Q: The target is a DUF6262 family protein from Gammaproteobacteria, possibly just one domain of it, and the binder is a 73-residue minibinder.

Target: MSNERYITEHVKNKIIKIIDLMVARNEKVTWDKIAQAAGYTRAALSRDEEIKEAYQKAKKGSRILRTDAQKIADLTNEVSKLEDKVKKLNLLKKNYENKYIRWLYNASNSGVSEEILNRPLPDTMKTTKRKKGMN

Starting design: SAEELLDKIEDVVDREEALMEALIDAGEAGDMRRFRRVIRRLDAEAERFKRYVRELLRELEEEERRRRRRRHH

In silico complex, binder last:
Amino acid sequence: MSNERYITEHVKNKIIKIIDLMVARNEKVTWDKIAQAAGYTRAALSRDEEIKEAYQKAKKGSRILRTDAQKIADLTNEVSKLEDKVKKLNLLKKNYENKYIRWLYNASNSGVSEEILNRPLPDTMKTTKRKKGMN
Amino acid sequence: SAEELLDKIEDVVDREEALMEALIDAGEAGDMRRFRRVIRRLDAEAERFKRYVRELLRELEEEERRRRRRRHH
């Protein structure tokens, strides 16, 4: 049983309280701010139905209280932030893809077939060291 | 509406983040068939992102023009 990455009921209630405090302080509710405050990834938070519902309710409530000019400015700014995040994700994807292309090229030059490359790892070599350095 | 498009854009970004985790996992597992499949899904989501952003920005421009030229019926 892992407690450090599991969203327990206590942690879920704390995250929902963070969202409620952001609304009470008239702060813009974004996944980035919630993730930073809670110490969880956006993907992990958005998979939980109660957290996602609290986020959407807070976001819609904030939309109702804004003028039309504020709504347009907020949407434009949010899109710009999402564009920057996607740009970073695309660069990371490109780096992994280029690595894969290099490995295929070197394998081909060494006479290693794609069939051999697609063989599963032995059970003794499998490891789950993901998320290292991403947080 | 523009806000509905933003919600869709946020969903695309969520899927891209999950797909990046899947890409890293496939690479660590040496599963190159899954790795290529995730790359294709990431490319598809990137195209969807561009389309939704273009639509959203177009709607914001229309709303701004209508707001400035508002007429009553």
């Amino acid at each position: 049983m892992s407690n450090e990455r599991y969203i327990t009921e206590h942690v879920k209630n704390k995250i929902i309280k963070i969202i409620d405090l952001m609304v009470a302080r008239n702060e813009k509710v974004t996944w980035d701010k919630i993730a930073q405050a809670a110490g969880y990834t956006r993907a992990a938070l958005s998979r939980d139905e109660e957290i996602k519902e609290a986020y959407q309710k807070a976001k819609k409530g904030s939309r109702i209280l804004r003028t039309d000019a504020q709504k347009i400015a907020d949407l434009t700014n949010e899109v710009s932030k999402l564009e920057d995040k996607v740009k970073k994700l695309n660069l990371l994807k490109k780096n992994y893809e280029n690595k894969y292309i290099r490995w295929l090229y070197n394998a081909s030059n060494s006479g290693v077939s794609e069939e051999i490359l697609n063989r599963p790892l032995p059970d003794t070599m499998k490891t789950t060291k993901r998320k290292k350095g991403m947080n | 509406s523009a806000e509905e498009l933003l919600d869709k854009i946020e969903d695309v970004v969520d899927r891209e983040e999950a797909l990046m985790e899947a890409l890293i996992d496939a690479g660590e597992a040496g599963d190159m068939r899954r790795f290529r499949r995730v790359i294709r899904r990431l490319d598809a989501e990137a195209e969807r992102f561009k389309r939704y952003v273009r639509e959203l920005l177009r709607e914001l421009e229309e709303e701004e023009r209508r707001r400035r030229r508002r007429r009553h019926h």

How does this design sit?

A: All structures and binding changes here are computational predictions, not observations. The binder lays two helices along a long target helix, covering target L75, V79, L82, V86, L89, Y96 and Y100. Acidic residues on the binder's first helix also form salt bridges with target R42, K52, K59, R63, R66 and K85. This design is the first template, the running best against which each mutant is compared.

Q: What happens with E to N at position 10 and V to A at position 13?

A: The mutant is predicted to bind far worse, and has no reliable pose. In the template, binder E10 hydrogen-bonds to target Y55 and pairs with K59, while binder V13 rests against target L82 and K85. Removing both a charge and nonpolar bulk may undermine this region, though the two effects cannot be separated.

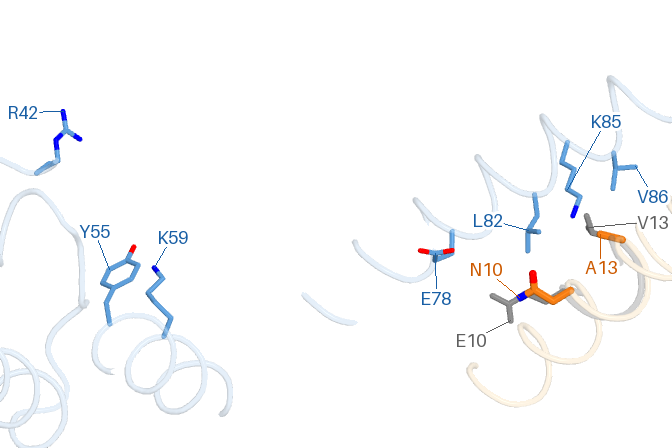
E to N at position 10 and V to A at position 13 near target Y55, K59, L82 and K85, with old side chains gray, new ones orange and target residues blue. Throughout, dashed lines are the polar contacts of just the one model drawn; the discussion ignores those that don't recur across predictions.

Q: And M to Q at position 32, with L to M at position 42?

A: Predicted binding is about the same, so the template stays. Binder Q32 keeps methionine's contact with target Y100 and adds L104 and E114, and binder M42 lies against target K93 as leucine does. A few first-helix contacts disappear, perhaps offsetting any gain.

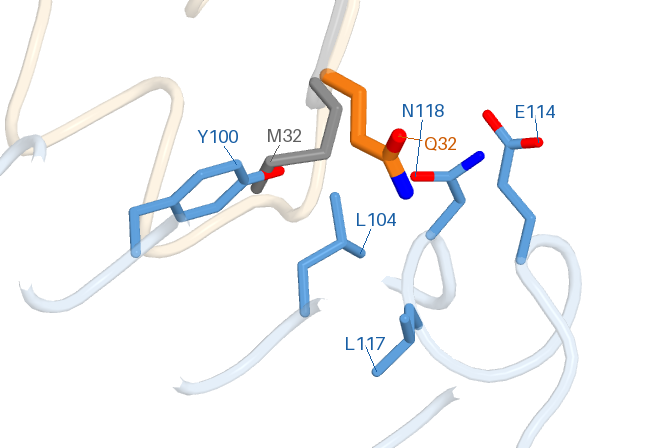
M to Q at position 32 near target Y100, L104 and E114, with the old binder superimposed on the new pose.

Q: How about E to F at position 28 and L to V at position 60?

A: The modelled interface deteriorates. Binder E28 only grazes the target's tail, where phenylalanine now meets R130. The shorter binder V60 touches target I72 instead of L75, and binder E3 loses target R63, R66 and L75. That end of the interface may loosen, but either replacement could be responsible.

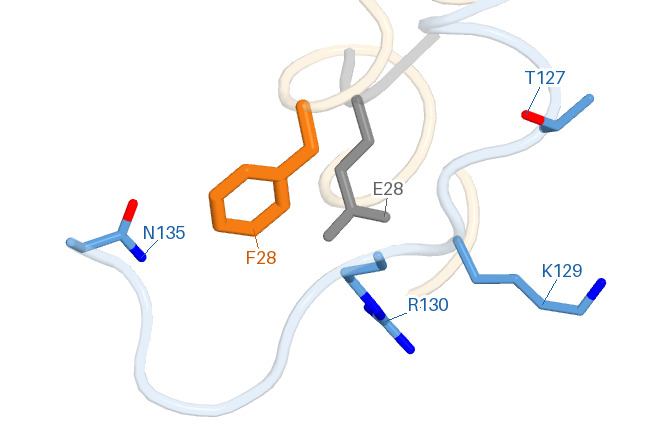
E to F at position 28, with target T127, K129 and R130.

Q: What of D to E at position 14, with E to V at position 28?

A: This pair is predicted to weaken binding. Binder D14 has a salt bridge with target R42, whereas glutamate, one carbon longer, merely brushes target W31 and K52. Binder V28 makes no lasting contact, and binder D11 loses its bridge to target K52. The geometry suggests that the same charge at a different reach is no substitute.

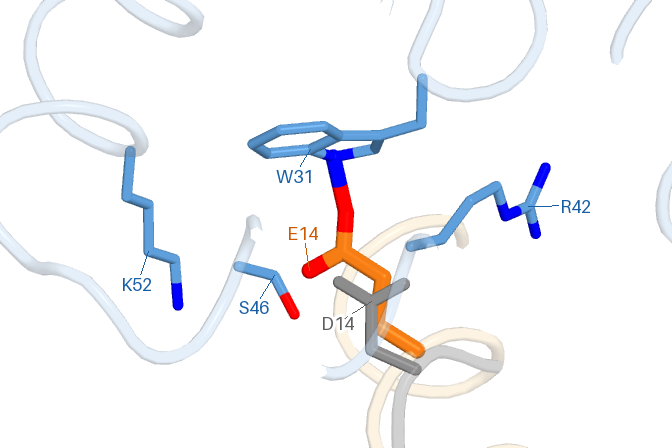
D to E at position 14, with target W31, R42 and K52.

Q: Next, L to A at position 23 and I to L at position 39?

A: The result is a poorer predicted binder. Binder L23 lies against target K93 and Y96, and alanine is too short to reach them. Binder L39 retains isoleucine's contacts with target K93 and E97, so the lost packing at position 23 is the likelier cause.

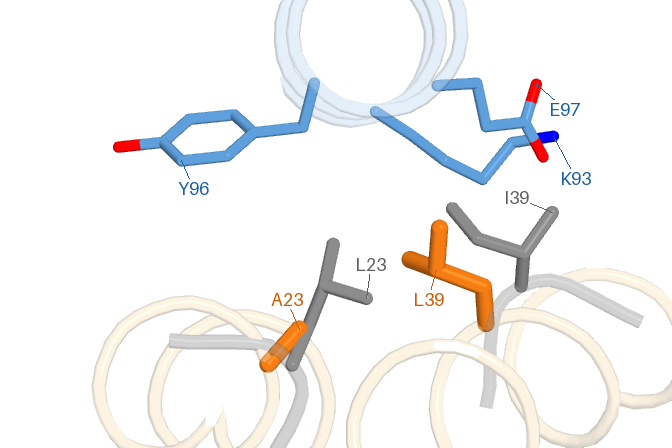
L to A at position 23 and I to L at position 39, with target K93, Y96 and E97.

Q: What follows from E to S at position 21 and F to Y at position 49?

A: The predicted effect is negative. Binder E21 has only marginal contacts, and serine has none that persist. Binder F49 spans target L82, E83 and V86, but tyrosine keeps only V86, and binder E10 loses its hydrogen bond to target Y55. The added hydroxyl may fit badly on this largely nonpolar patch.

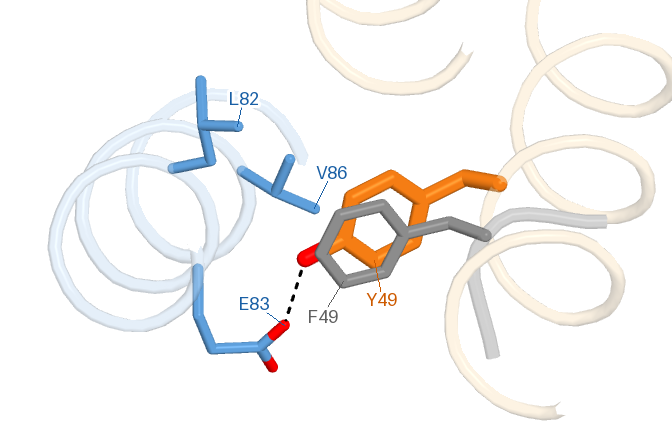
F to Y at position 49, with target L82, E83 and V86.

Q: And L to K at position 6, with R to T at position 33?

A: This mutant is predicted to bind worse. Binder L6 sits against target L75 and E78; lysine keeps L75 and forms a salt bridge with E78. However, binder D7, E10 and D11 lose links to target K59, Y55 and K52, respectively, and binder T33 largely gives up arginine's contact with target N118. One new charge pair apparently does not cover those losses.

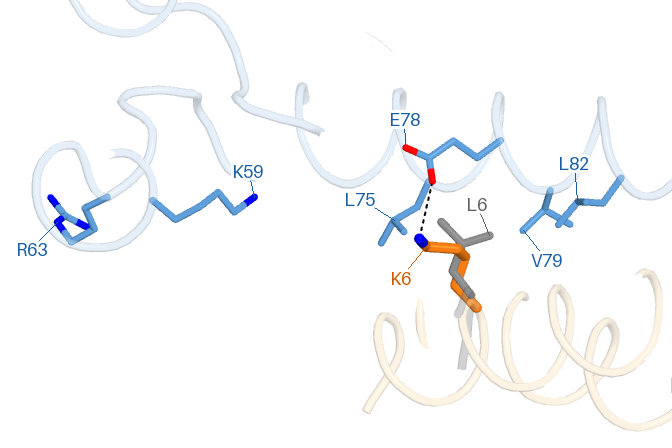
L to K at position 6, with target K59, L75 and E78.

Q: What about L to V at position 6 alone?

A: The modelled interface deteriorates here too. Valine still touches target L75 and E78, but binder L60 loses target L75 and binder E3 loses its bridge to target R66. A short, branched side chain probably fills this space less well, and valine is also less suited to a helix.

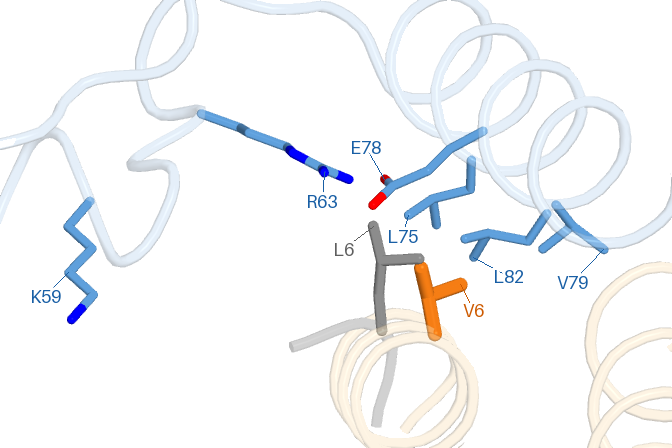
L to V at position 6, with target L75, E78, V79 and L82.

Q: How does A to N at position 2 fare?

A: Predicted binding is essentially unchanged. Asparagine rests on target L75, which alanine hardly reaches, but neighboring binder E3 loses target L75 and R66. It looks like an exchange of contacts, and the starting design remains the template.

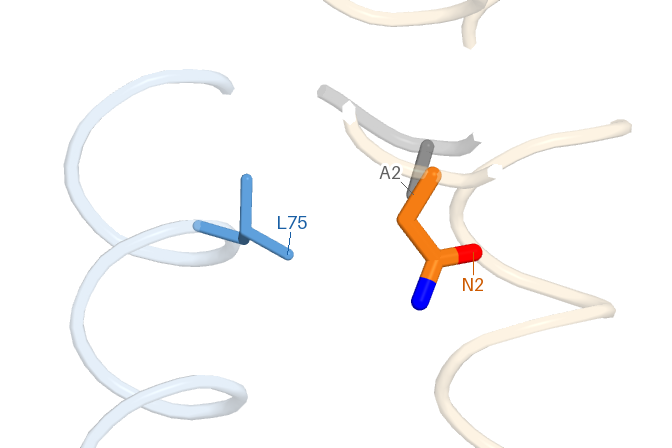
A to N at position 2, with target L75.

Q: What about D to N at position 14, with E to M at position 16?

A: The modelled interface improves, and both replacements enter the template. Binder N14 trades the salt bridge with target R42 for a hydrogen bond and also touches target S46. Binder E16 only skims target V86 and L89, whereas methionine settles onto V86. A nonpolar chain plausibly suits that surface better than a carboxylate, though this mutant alone cannot divide the credit.

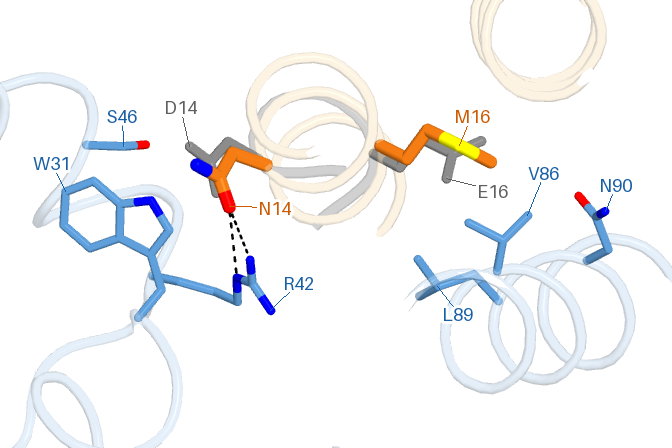
D to N at position 14 and E to M at position 16, with target R42, S46, V86 and L89.

Q: Then L to D at position 23 and D to E at position 43?

A: The predicted effect is strongly negative, with no dependable pose to inspect. In the template, both binder residues engage target K93, L23 by packing and D43 by a salt bridge. Aspartate puts a charge in place of nonpolar bulk, and the loss fits the earlier alanine result at position 23, though the longer E43 may contribute.

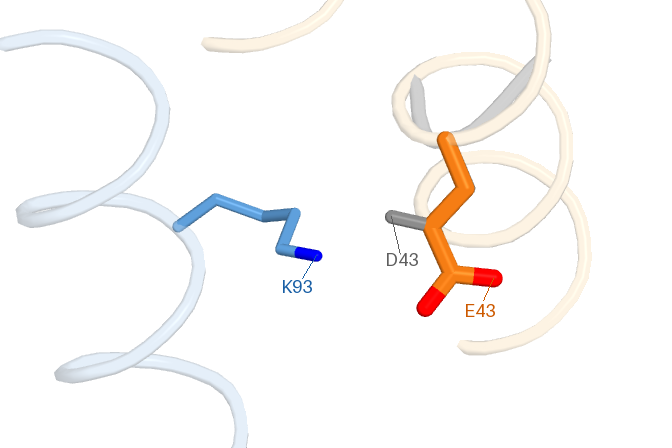
D to E at position 43 beside target K93, with the mutant superimposed on the earlier design's pose.

Q: What do A to P at position 46 and F to I at position 49 do?

A: They are predicted to weaken binding. Binder P46, like alanine, scarcely touches target N90, but proline can distort a helix. Binder I49 keeps target V86 and loses L82 and E83, just as tyrosine does. Either change could outweigh the packing gained elsewhere.

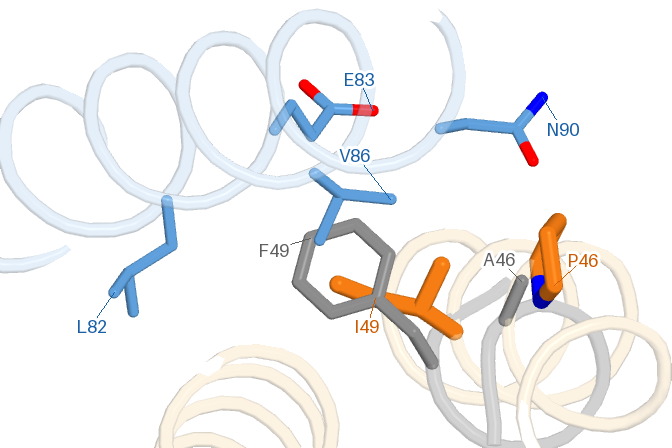
A to P at position 46 and F to I at position 49, with target L82, E83, V86 and N90.

Q: And A to Y at position 18, with D to E at position 25?

A: The predicted effect is neutral, and neither is kept. Binder Y18 leans on target R47, which alanine only grazes. Binder D25 has no stable contact, while glutamate comes near the like-charged target E4. The two changes may cancel, or both may matter little.

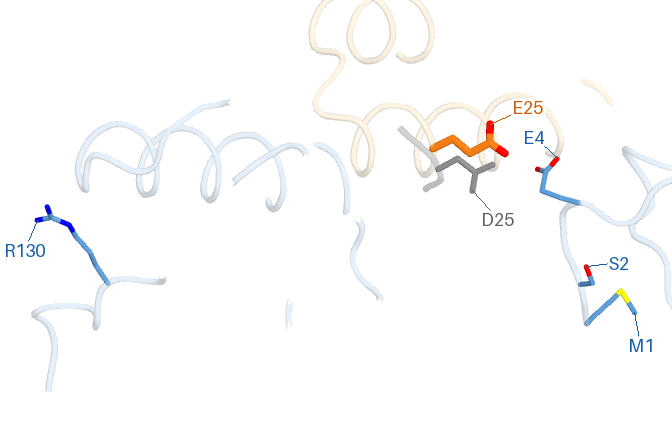
D to E at position 25, with target S2, E4 and R130.

Q: What if position 14 goes back, from N to D?

A: The mutant is predicted to bind about equally well. The salt bridge with target R42 returns in place of the hydrogen bond and the S46 contact. Since binder M16 is still present, this points to methionine as the source of the earlier gain. The template keeps N14.

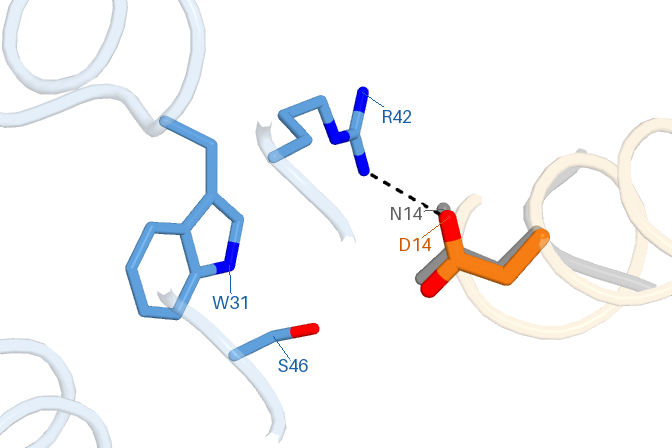
N to D at position 14, with target W31, R42 and S46.

Q: How about I to S at position 9?

A: Predicted binding holds steady, and the template keeps isoleucine. Serine nearly loses the contact with target L82, but binder E10 now touches L82 and binder M16 reaches target L89. Neighbors appear able to compensate at this position.

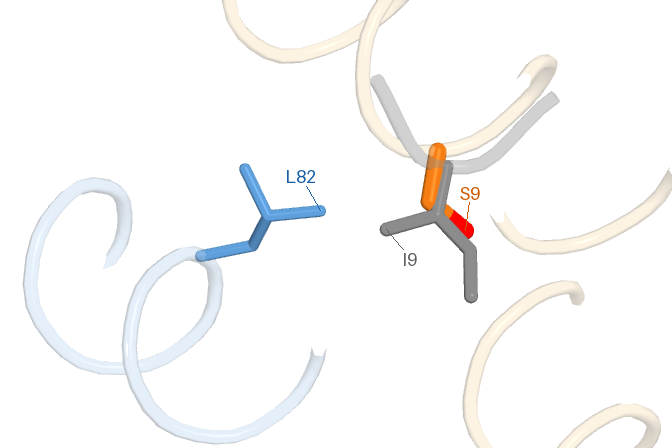
I to S at position 9, with target L82.

Q: And E to D at position 3?

A: This is a better predicted binder, and it becomes the template. Binder E3 touches target R63, K71 and L75 and forms a salt bridge with R66. Aspartate gives up K71 and L75 but bridges to both R63 and R66, so the shorter chain seems to place its charge better between the arginines. Binder E21 also gains a hydrogen bond to target T41.

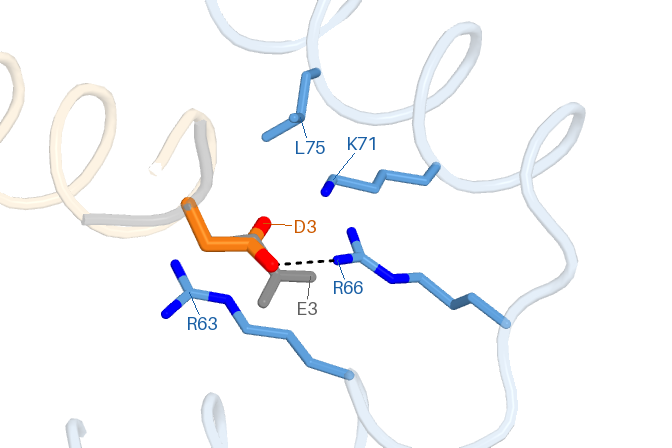
E to D at position 3, with target R63, R66, K71 and L75.

Q: What comes of L to F at position 6 and L to R at position 57?

A: The predicted effect is positive, and both are carried forward. Binder F6 keeps leucine's contacts with target L75 and E78 and extends to V79 and L82. Binder L57 has no consistent partner, while arginine pairs with target E83. Binder D7 also bridges to target K59 again. Fuller packing at position 6 would fit the loss with valine, but the new salt bridges may share the credit.

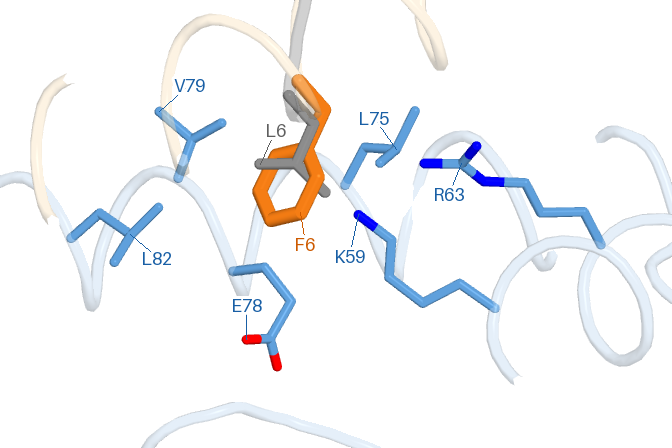
L to F at position 6, with target L75, E78, V79 and L82.

Q: What about M to F at position 20, with R to K at position 57?

A: The modelled interface is about as good as before, and the template stands. Binder F20 keeps methionine's contacts with target L89, L92 and K93 but loses Y96, as does binder I24. Binder K57 preserves the bridge to target E83, suggesting that either positive residue can serve.

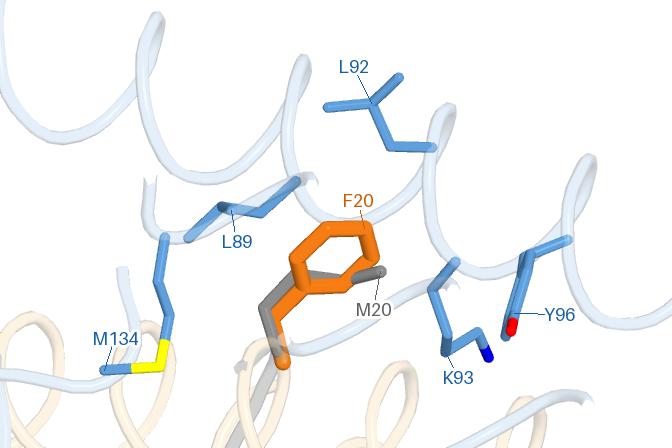
M to F at position 20, with target L89, L92, K93 and Y96.

Q: And D to S at position 3, with L to I at position 60?

A: The mutant is predicted to bind worse. Serine loses all of binder D3's interactions with target R63 and R66. Binder I60 holds target I72 but loses L75, and binder E63 and R67 let go of target K71 and A69. Both the missing charge and the altered packing could loosen this end.

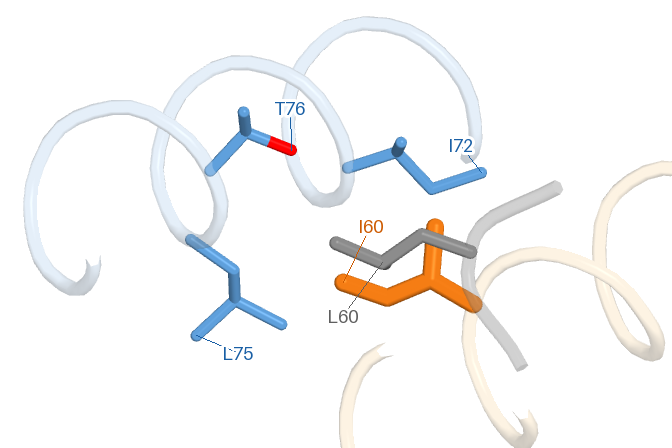
L to I at position 60, with target I72, L75 and T76.

Q: Which design is best overall?

A: The standing template, which carries E to D at position 3, L to F at position 6, D to N at position 14, E to M at position 16 and L to R at position 57. It is predicted to bind far better than the starting design, and its interface is modelled with confidence.

Final design: SADELFDKIEDVVNRMEALMEALIDAGEAGDMRRFRRVIRRLDAEAERFKRYVRELRRELEEEERRRRRRRHH

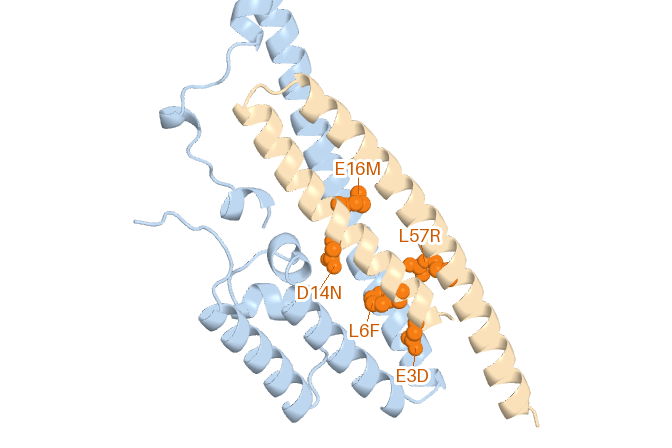
The whole final complex, with the target pale blue, the binder pale orange and side chains that differ from the start as orange spheres.

Q: What does this target want from a binder?

A: The predictions favor nonpolar side chains along the long target helix: a large one at binder position 6 over target L75 to L82, methionine at 16 on V86, methionine or phenylalanine at 20 near L89, leucine at 23 against K93 and Y96, phenylalanine at 49 over L82 and V86, and leucine at 60 by I72 and L75.

Around that strip, they favor well-placed polar groups: aspartate at binder position 3 for target R63 and R66, aspartate or asparagine at 14 for R42, and arginine or lysine at 57 for E83. Binder E10 and V13 are best left in place, while positions 2 and 9 look tolerant.

They disfavor valine at binder position 6. On the less certain evidence of paired replacements, they also argue against lysine at 6, serine at 3, glutamate at 14, alanine or aspartate at 23, proline at 46, tyrosine or isoleucine at 49, and valine or isoleucine at 60.